Client: My target is a LemA protein from an unclassified Arthrobacter, possibly just one domain of it.

Target sequence: MDELIKQGQWWWLLIPLGTGLFALGGSWLGAFLGRSHEHKQWLRDSKQAAYAEFLSAIVEATSTLNPAIEAREAQRRATVALSQIRLIGAQSVTAAAVSLSAPVNDMHRLNSNRRGMIELDYSANEDEILAIGPRIEKANNEVPTLTKAFVQAARLDVGTKIP

Starting 65-residue minibinder: MSPRDVIAEAVRRVAVRIARAIAAQGKGGGPNPEQVEWYLYVLEFLLDLAKDADDDDDDDDDDDR

The predicted pose of the binder on its target:
């Protein structure tokens, strides 16, 4: 997987997006063939699902930095959900999701770097390894505020009290 | 997986994280209260989404115009 990305084929990054587009497009096409009102309802449900998936992925990503397999899966879920939000979400919700993703991605990048240094040579890298923890905590401290901003934007978009 | 099932799974995943945070508190280490608080804030929204999804299913045939 990583080798295909390194060949400068940004098309490979479209496979997860294409999967999401295909699923949403297929549902949208079916709803369109039925009724315009059912299409609007289906899109709203799909938006709600994307927002829910993103939030659950973010909670797991901030809670799961180790082991590497679980951490990568949580981050992957968040990335896929963000792509879905970019496709069908409101602009304000998308902006909030992007802002929230940054510190979460930073936490995982920093933890991956720390894990690599520990595995390579803990003694030689001890000062750098110890310096990463506070940086992860700083990124983690941004998450609650940014999450509340996302939820507020999402509530305004979906109406939460859909009458 | 339907939008309703996605939302229900999201609720379950967040609830598990809250339960784990509370269990850690019982061991004397205590969870970060801020962490539990924002998890609960997220869960509240997800439950509202789940409630709306159930209402949409009930209204499908009645929601013509």
């Amino acid at each position: 997987m990583d080798e295909l990305i390194k060949q400068g084929q940004w098309w490979w990054l479209l496979i997860p997006l294409g999967t999401g587009l295909f699923a949403l497009g297929g549902s949208w096409l079916g709803a369109f063939l039925g009724r315009s009102h059912e299409h609007k309802q289906w899109l709203r449900d799909s938006k709600q699902a994307a927002y829910a998936e993103f939030l659950s992925a973010i909670v797991e990503a901030t809670s799961t930095l180790n082991p590497a397999i679980e951490a990568r899966e949580a981050q992957r879920r968040a990335t896929v959900a963000l792509s879905q939000i970019r496709l069908i979400g409101a602009q304000s919700v998308t902006a909030a999701a992007v802002s929230l993703s940054a510190p979460v991605n930073d936490m995982h990048r920093l933890n991956s770097n720390r894990r690599g240094m520990i595995e390579l040579d803990y003694s030689a890298n001890e000062d750098e390894i110890l310096a990463i923890g506070p940086r992860i905590e700083k990124a983690n401290n941004e998450v609650p505020t940014l999450t509340k901003a996302f939820v507020q934007a999402a509530r305004l978009d979906v109406g939460t009290k859909i009458p | 997986m339907s939008p309703r099932d996605v939302i229900a799974e999201a609720v379950r995943r967040v609830a598990v994280r809250i339960a784990r945070a509370i269990a850690a508190q019982g061991k004397g280490g205590g969870p970060n209260p801020e962490q539990v608080e924002w998890y609960l804030y997220v869960l509240e929204f997800l439950l509202d989404l789940a409630k709306d999804a159930d209402d949409d299913d009930d209204d499908d045939d009645d929601d013509d115009r």

Where does the binder sit?

Consultant: Its two helices lie against a largely helical site, mainly target residues 41–64 and 140–161. All structures and binding effects here are computed predictions, not laboratory measurements. Each variant is compared with the incumbent, the best design so far.

Client: What does D56S do to the starting binder?

Consultant: Predicted binding is about the same. Binder Asp56 forms a salt bridge with target Arg44 but also sits near the like-charged Asp45, whereas serine only grazes target Gln41. Losing an attraction and a repulsion together may even out.

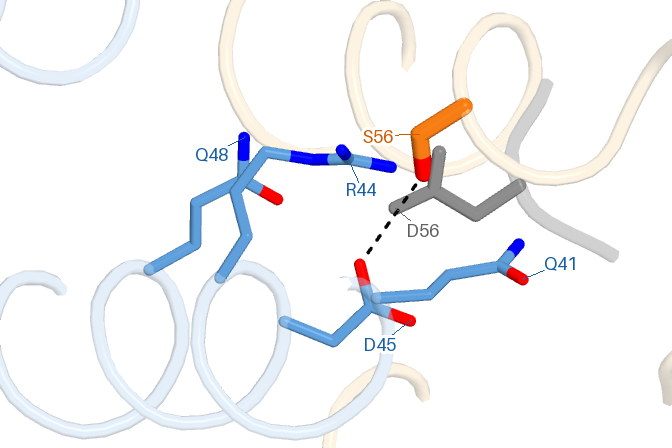
D56S near target Gln41, Arg44, Asp45 and Gln48, with the old side chain gray, the new one orange and target residues blue. Throughout, dashed lines are the polar contacts of just the one model drawn; only those that persist from model to model count as bonds in the text.

Client: And R17E, in the first helix?

Consultant: Expected binding hardly changes. Both side chains rest against target Val59 and Glu60, and the hydrogen bond moves from target Thr64 to Ser63. That new bond may offset placing a negative charge beside Glu60.

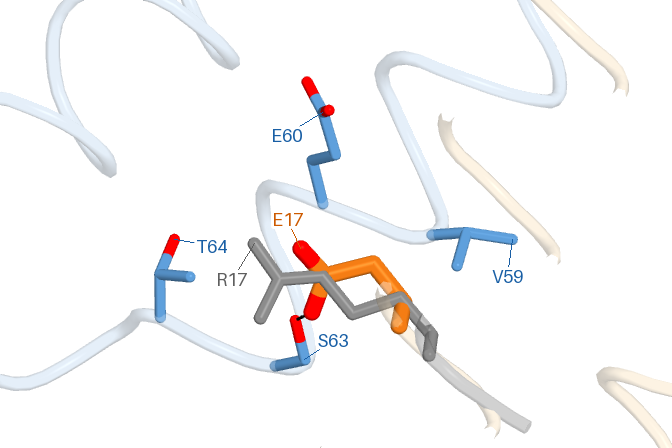
R17E with target Val59, Glu60, Ser63 and Thr64.

Client: What about I7L+L46F?

Consultant: This variant is expected to be a weaker binder. Ile7 lies against target Gln48, Ala49 and Ala52, while leucine just brushes Ala52. Phe46 reaches beyond target Ala52 to Leu55 and Ser56, the binder shifts, and its Arg13 and Val14 lose contact with Ser56. The ring may wedge the helices apart, but either substitution could be responsible.

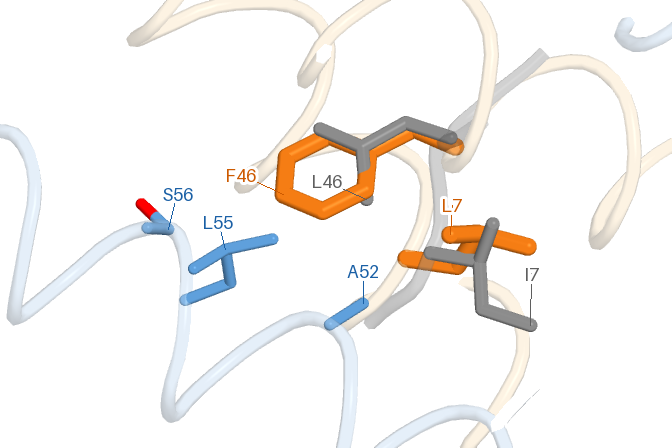
I7L+L46F with target Ala52, Leu55 and Ser56, the old binder overlaid on the new pose.

Client: How does I7M+R17K fare?

Consultant: Predicted binding is much weaker. Met7 keeps only target Gln48, losing both alanines, and the binder moves. Lys17 retains arginine's contacts and adds a hydrogen bond to target Ser63. Poorer packing at position 7 is therefore the likelier cause, though it is not isolated.

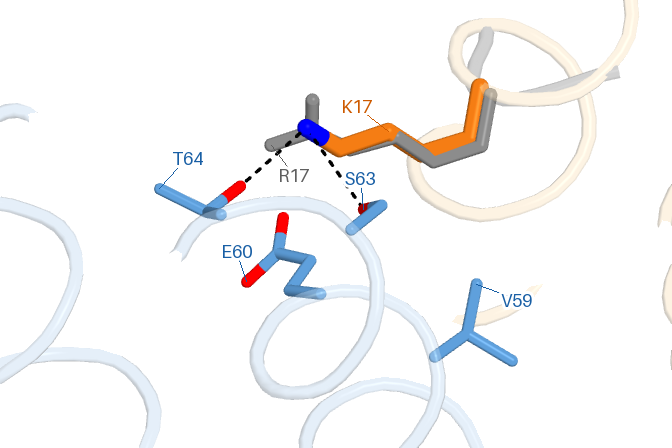
R17K with target Val59, Glu60, Ser63 and Thr64.

Client: What happens with A10G+E34Q?

Consultant: Predicted binding stays roughly level. Glycine gives up Ala10's contact with target Ala52 and only skims Ser56, which binder Arg13 no longer touches. Neither residue at binder position 34 makes a lasting contact. The alanine's methyl group seems dispensable.

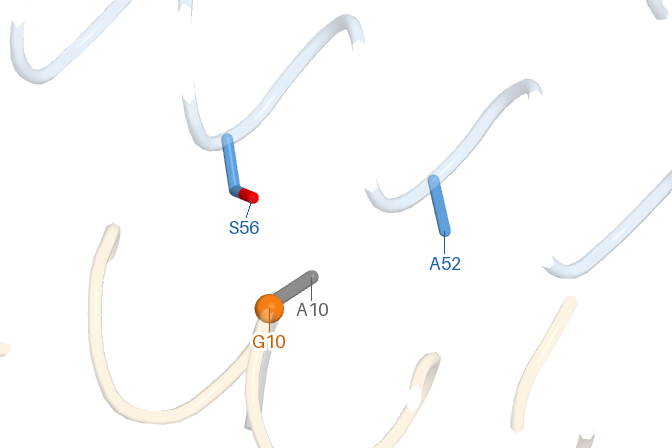
A10G with target Ala52 and Ser56.

Client: And L46D?

Consultant: It is expected to be a far weaker binder. Leu46 sits against target Ala52, and with aspartate the complex has no reliable predicted arrangement. Burying a carboxylate against a methyl group probably strips away its water without supplying a partner.

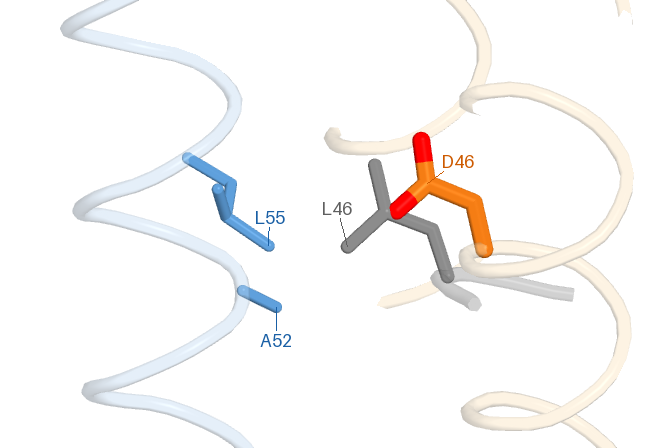
L46D with target Ala52 and Leu55, the variant overlaid on the earlier pose.

Client: What comes of Y39I+E44S?

Consultant: There is little change in predicted binding. Isoleucine meets target Val59 as tyrosine does, and Ser44, like Glu44, hardly reaches target Arg155. The binder shifts, and its Arg17 gains a salt bridge to target Glu60 while its Arg13 loses packing against Ser56 and Glu60, perhaps an even trade.

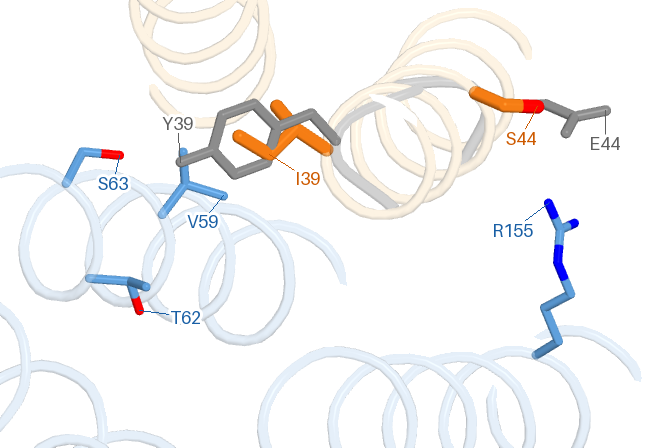
Y39I+E44S with target Val59, Thr62, Ser63 and Arg155.

Client: What about A53Q, in the second helix?

Consultant: Predicted binding is stronger, and this becomes the incumbent. Ala53 scarcely reaches target Gln48, whereas glutamine hydrogen-bonds to both Asp45 and Gln48. Its longer side chain ends in an amide that can donate and accept hydrogen bonds, which plausibly suits this polar patch.

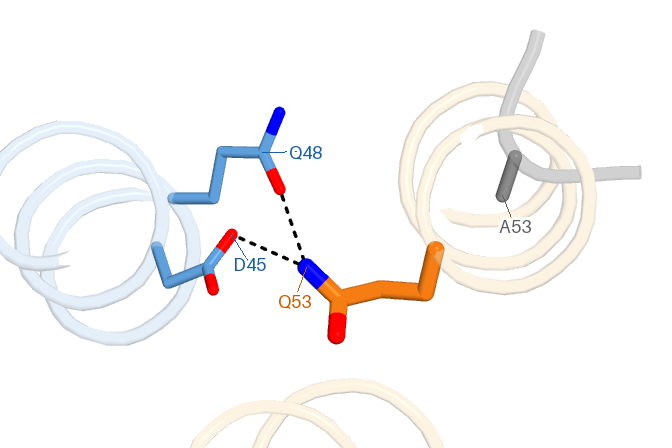
A53Q with target Asp45 and Gln48.

Client: With that carried forward, what does A10V+D48E do?

Consultant: The result is expected to be a much weaker binder. Glu48 preserves the salt bridge to target Arg155. Val10 touches target Glu53 and Ser56 as well as Ala52, but the binder shifts: its Ile7 leaves Ala52, and its Arg13 loses packing against Ser56 and Glu60. I suspect the branched valine crowds a tight space, although Glu48 may contribute.

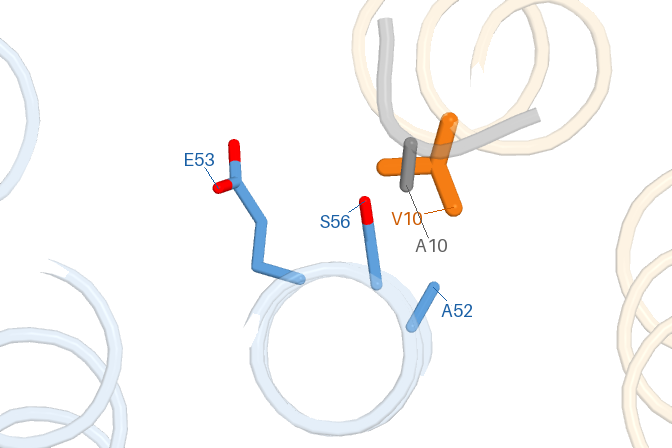
A10V with target Ala52, Glu53 and Ser56.

Client: And D54N?

Consultant: Predicted binding is essentially unchanged. Asp54 has no stable partner, while in a shifted pose asparagine touches and hydrogen-bonds to target Ser27, including its backbone. These contacts, outside the main site, bring no evident gain.

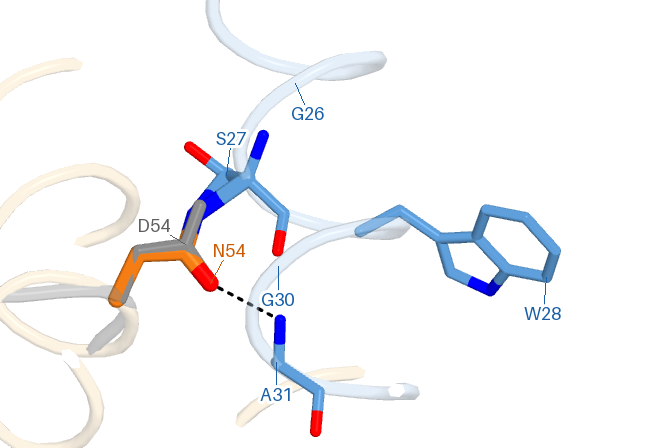
D54N with target Gly26, Ser27, Trp28, Gly30 and Ala31, the old binder overlaid on the new pose.

Client: How about Y41F+D61A?

Consultant: It is expected to bind about as well as the incumbent. Phenylalanine keeps tyrosine's packing against target Lys148 and Val151, suggesting the hydroxyl is unnecessary. Binder position 61, in a loop, stays free of persistent contacts.

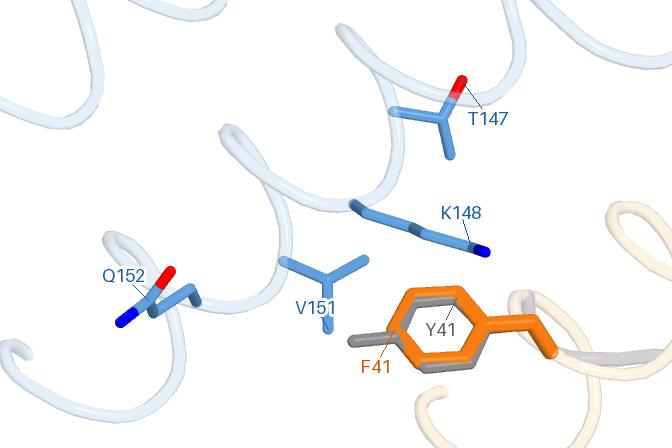
Y41F with target Thr147, Lys148, Val151 and Gln152.

Client: What does E44Q+D58N give?

Consultant: Predicted binding holds steady. Gln44 only grazes target Arg155, as glutamate does, and binder residue 58 has no regular partner in either form. Binder Ile7 slips off target Ala52 without apparent cost.

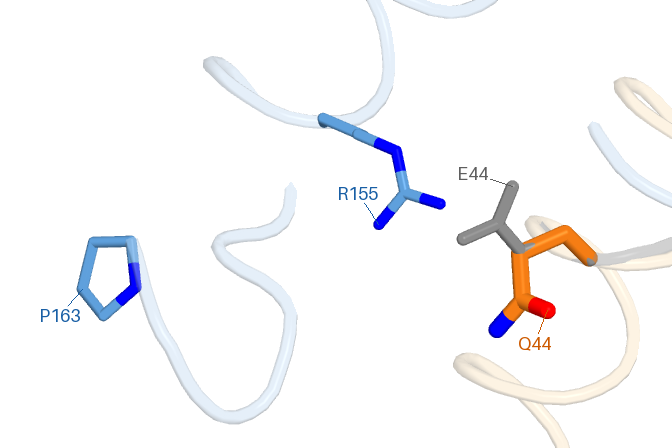
E44Q with target Arg155 and Pro163.

Client: And R20K+W38T?

Consultant: This variant is expected to be a stronger binder and takes over as incumbent. Trp38 covers target Val59, Thr62, Val143, Pro144 and Thr147, and threonine keeps only the last two. However, binder Glu34 now rests on Pro144, and binder Tyr39 hydrogen-bonds to Thr62 and the backbone of Val59. Removing the bulky ring may let those neighbors settle closer. Position 20 makes no lasting target contact either way, but the pairing leaves the credit uncertain.

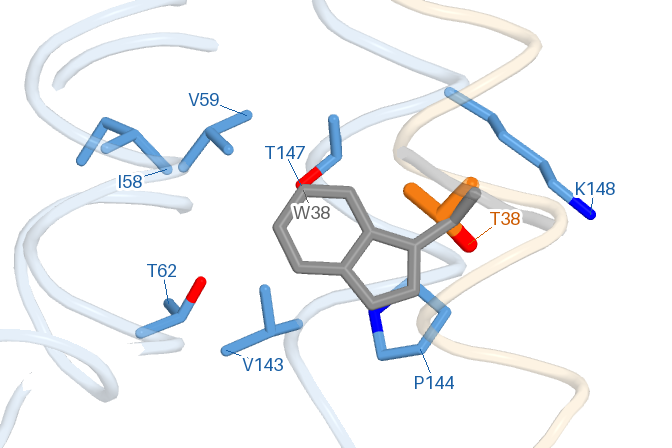
W38T with target Ile58, Val59, Thr62, Val143, Pro144, Thr147 and Lys148.

Client: Building on that, what about P3E+R13Y?

Consultant: Predicted binding is weaker. Glu3 keeps proline's contact with target Asp45, adding Ala49 and a hydrogen bond to Ser46. Tyr13 lies against target Val59 and Glu60 but gives up arginine's salt bridge to Glu60 and its contacts with Ser56 and Arg77. Binder Arg17 also loses its hold on target Glu60 and Thr64. Disrupting this polar network may explain the decline, though Glu3 could share the blame.

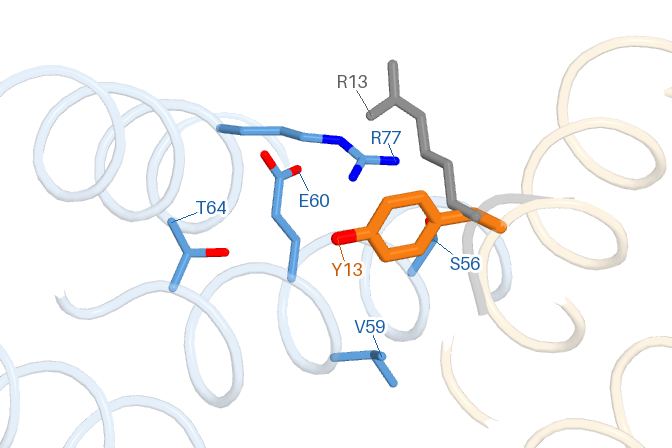
R13Y with target Ser56, Val59, Glu60, Thr64 and Arg77.

Client: What does A21L do?

Consultant: Expected binding is much the same. Neither alanine nor leucine engages the target consistently, so the extra hydrophobic surface probably has nothing to cover.

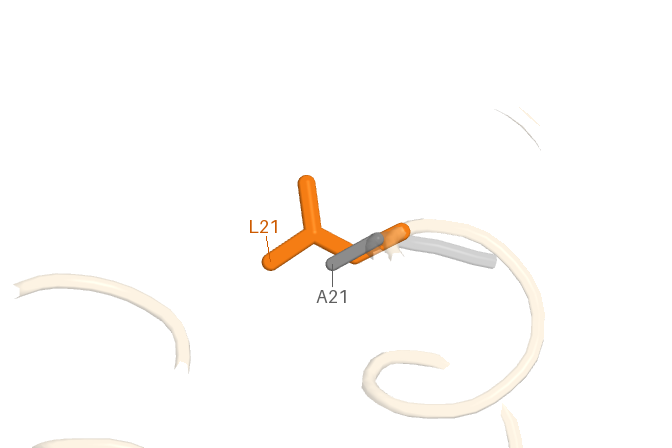
A21L, with no target residue near enough to draw.

Client: And E44D?

Consultant: Predicted binding remains similar. Aspartate turns a glancing contact with target Arg155 into a salt bridge, and binder Tyr41 gains a hydrogen bond to target Gln152. The contacts don't explain why these bring no gain.

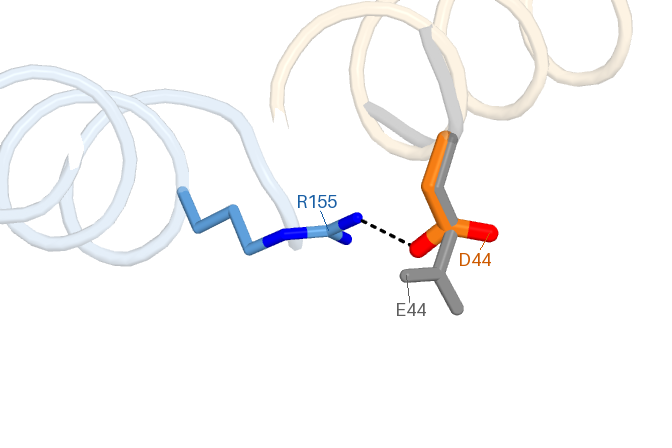
E44D with target Arg155.

Client: Which design comes out best overall?

Consultant: The one carrying R20K+W38T+A53Q. It is expected to be a stronger binder than the starting design, and its interface is predicted with confidence.

Final sequence: MSPRDVIAEAVRRVAVRIAKAIAAQGKGGGPNPEQVETYLYVLEFLLDLAKDQDDDDDDDDDDDR

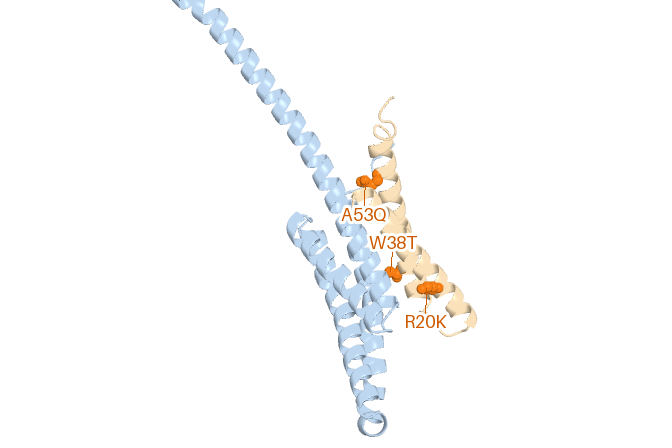
The final complex, with the target pale blue, the binder pale orange and side chains that differ from the start as orange spheres.

Client: So what does this target want from a binder?

Consultant: The predictions favor a snug, nonpolar center. Binder Ile7, Ala10, Val14, Val42 and Leu46 cover target Ala49, Ala52, Leu55 and Val59, while rings at binder positions 41 and 45 cover target Val151 and its neighbors. Position 10 seems to need a small side chain.

Around that center, they favor polar partners: Gln53 for target Asp45 and Gln48, Arg13 for target Glu60, and Tyr39 for target Thr62, with the compact Thr38 beside it. Binder Asp48 pairs with target Arg155, but a second salt bridge there adds no predicted strength.

Above all, avoid a negative charge at binder position 46. Be wary of extra bulk at 10 or 46 and of replacing Ile7 or Arg13, though those warnings rest on paired substitutions.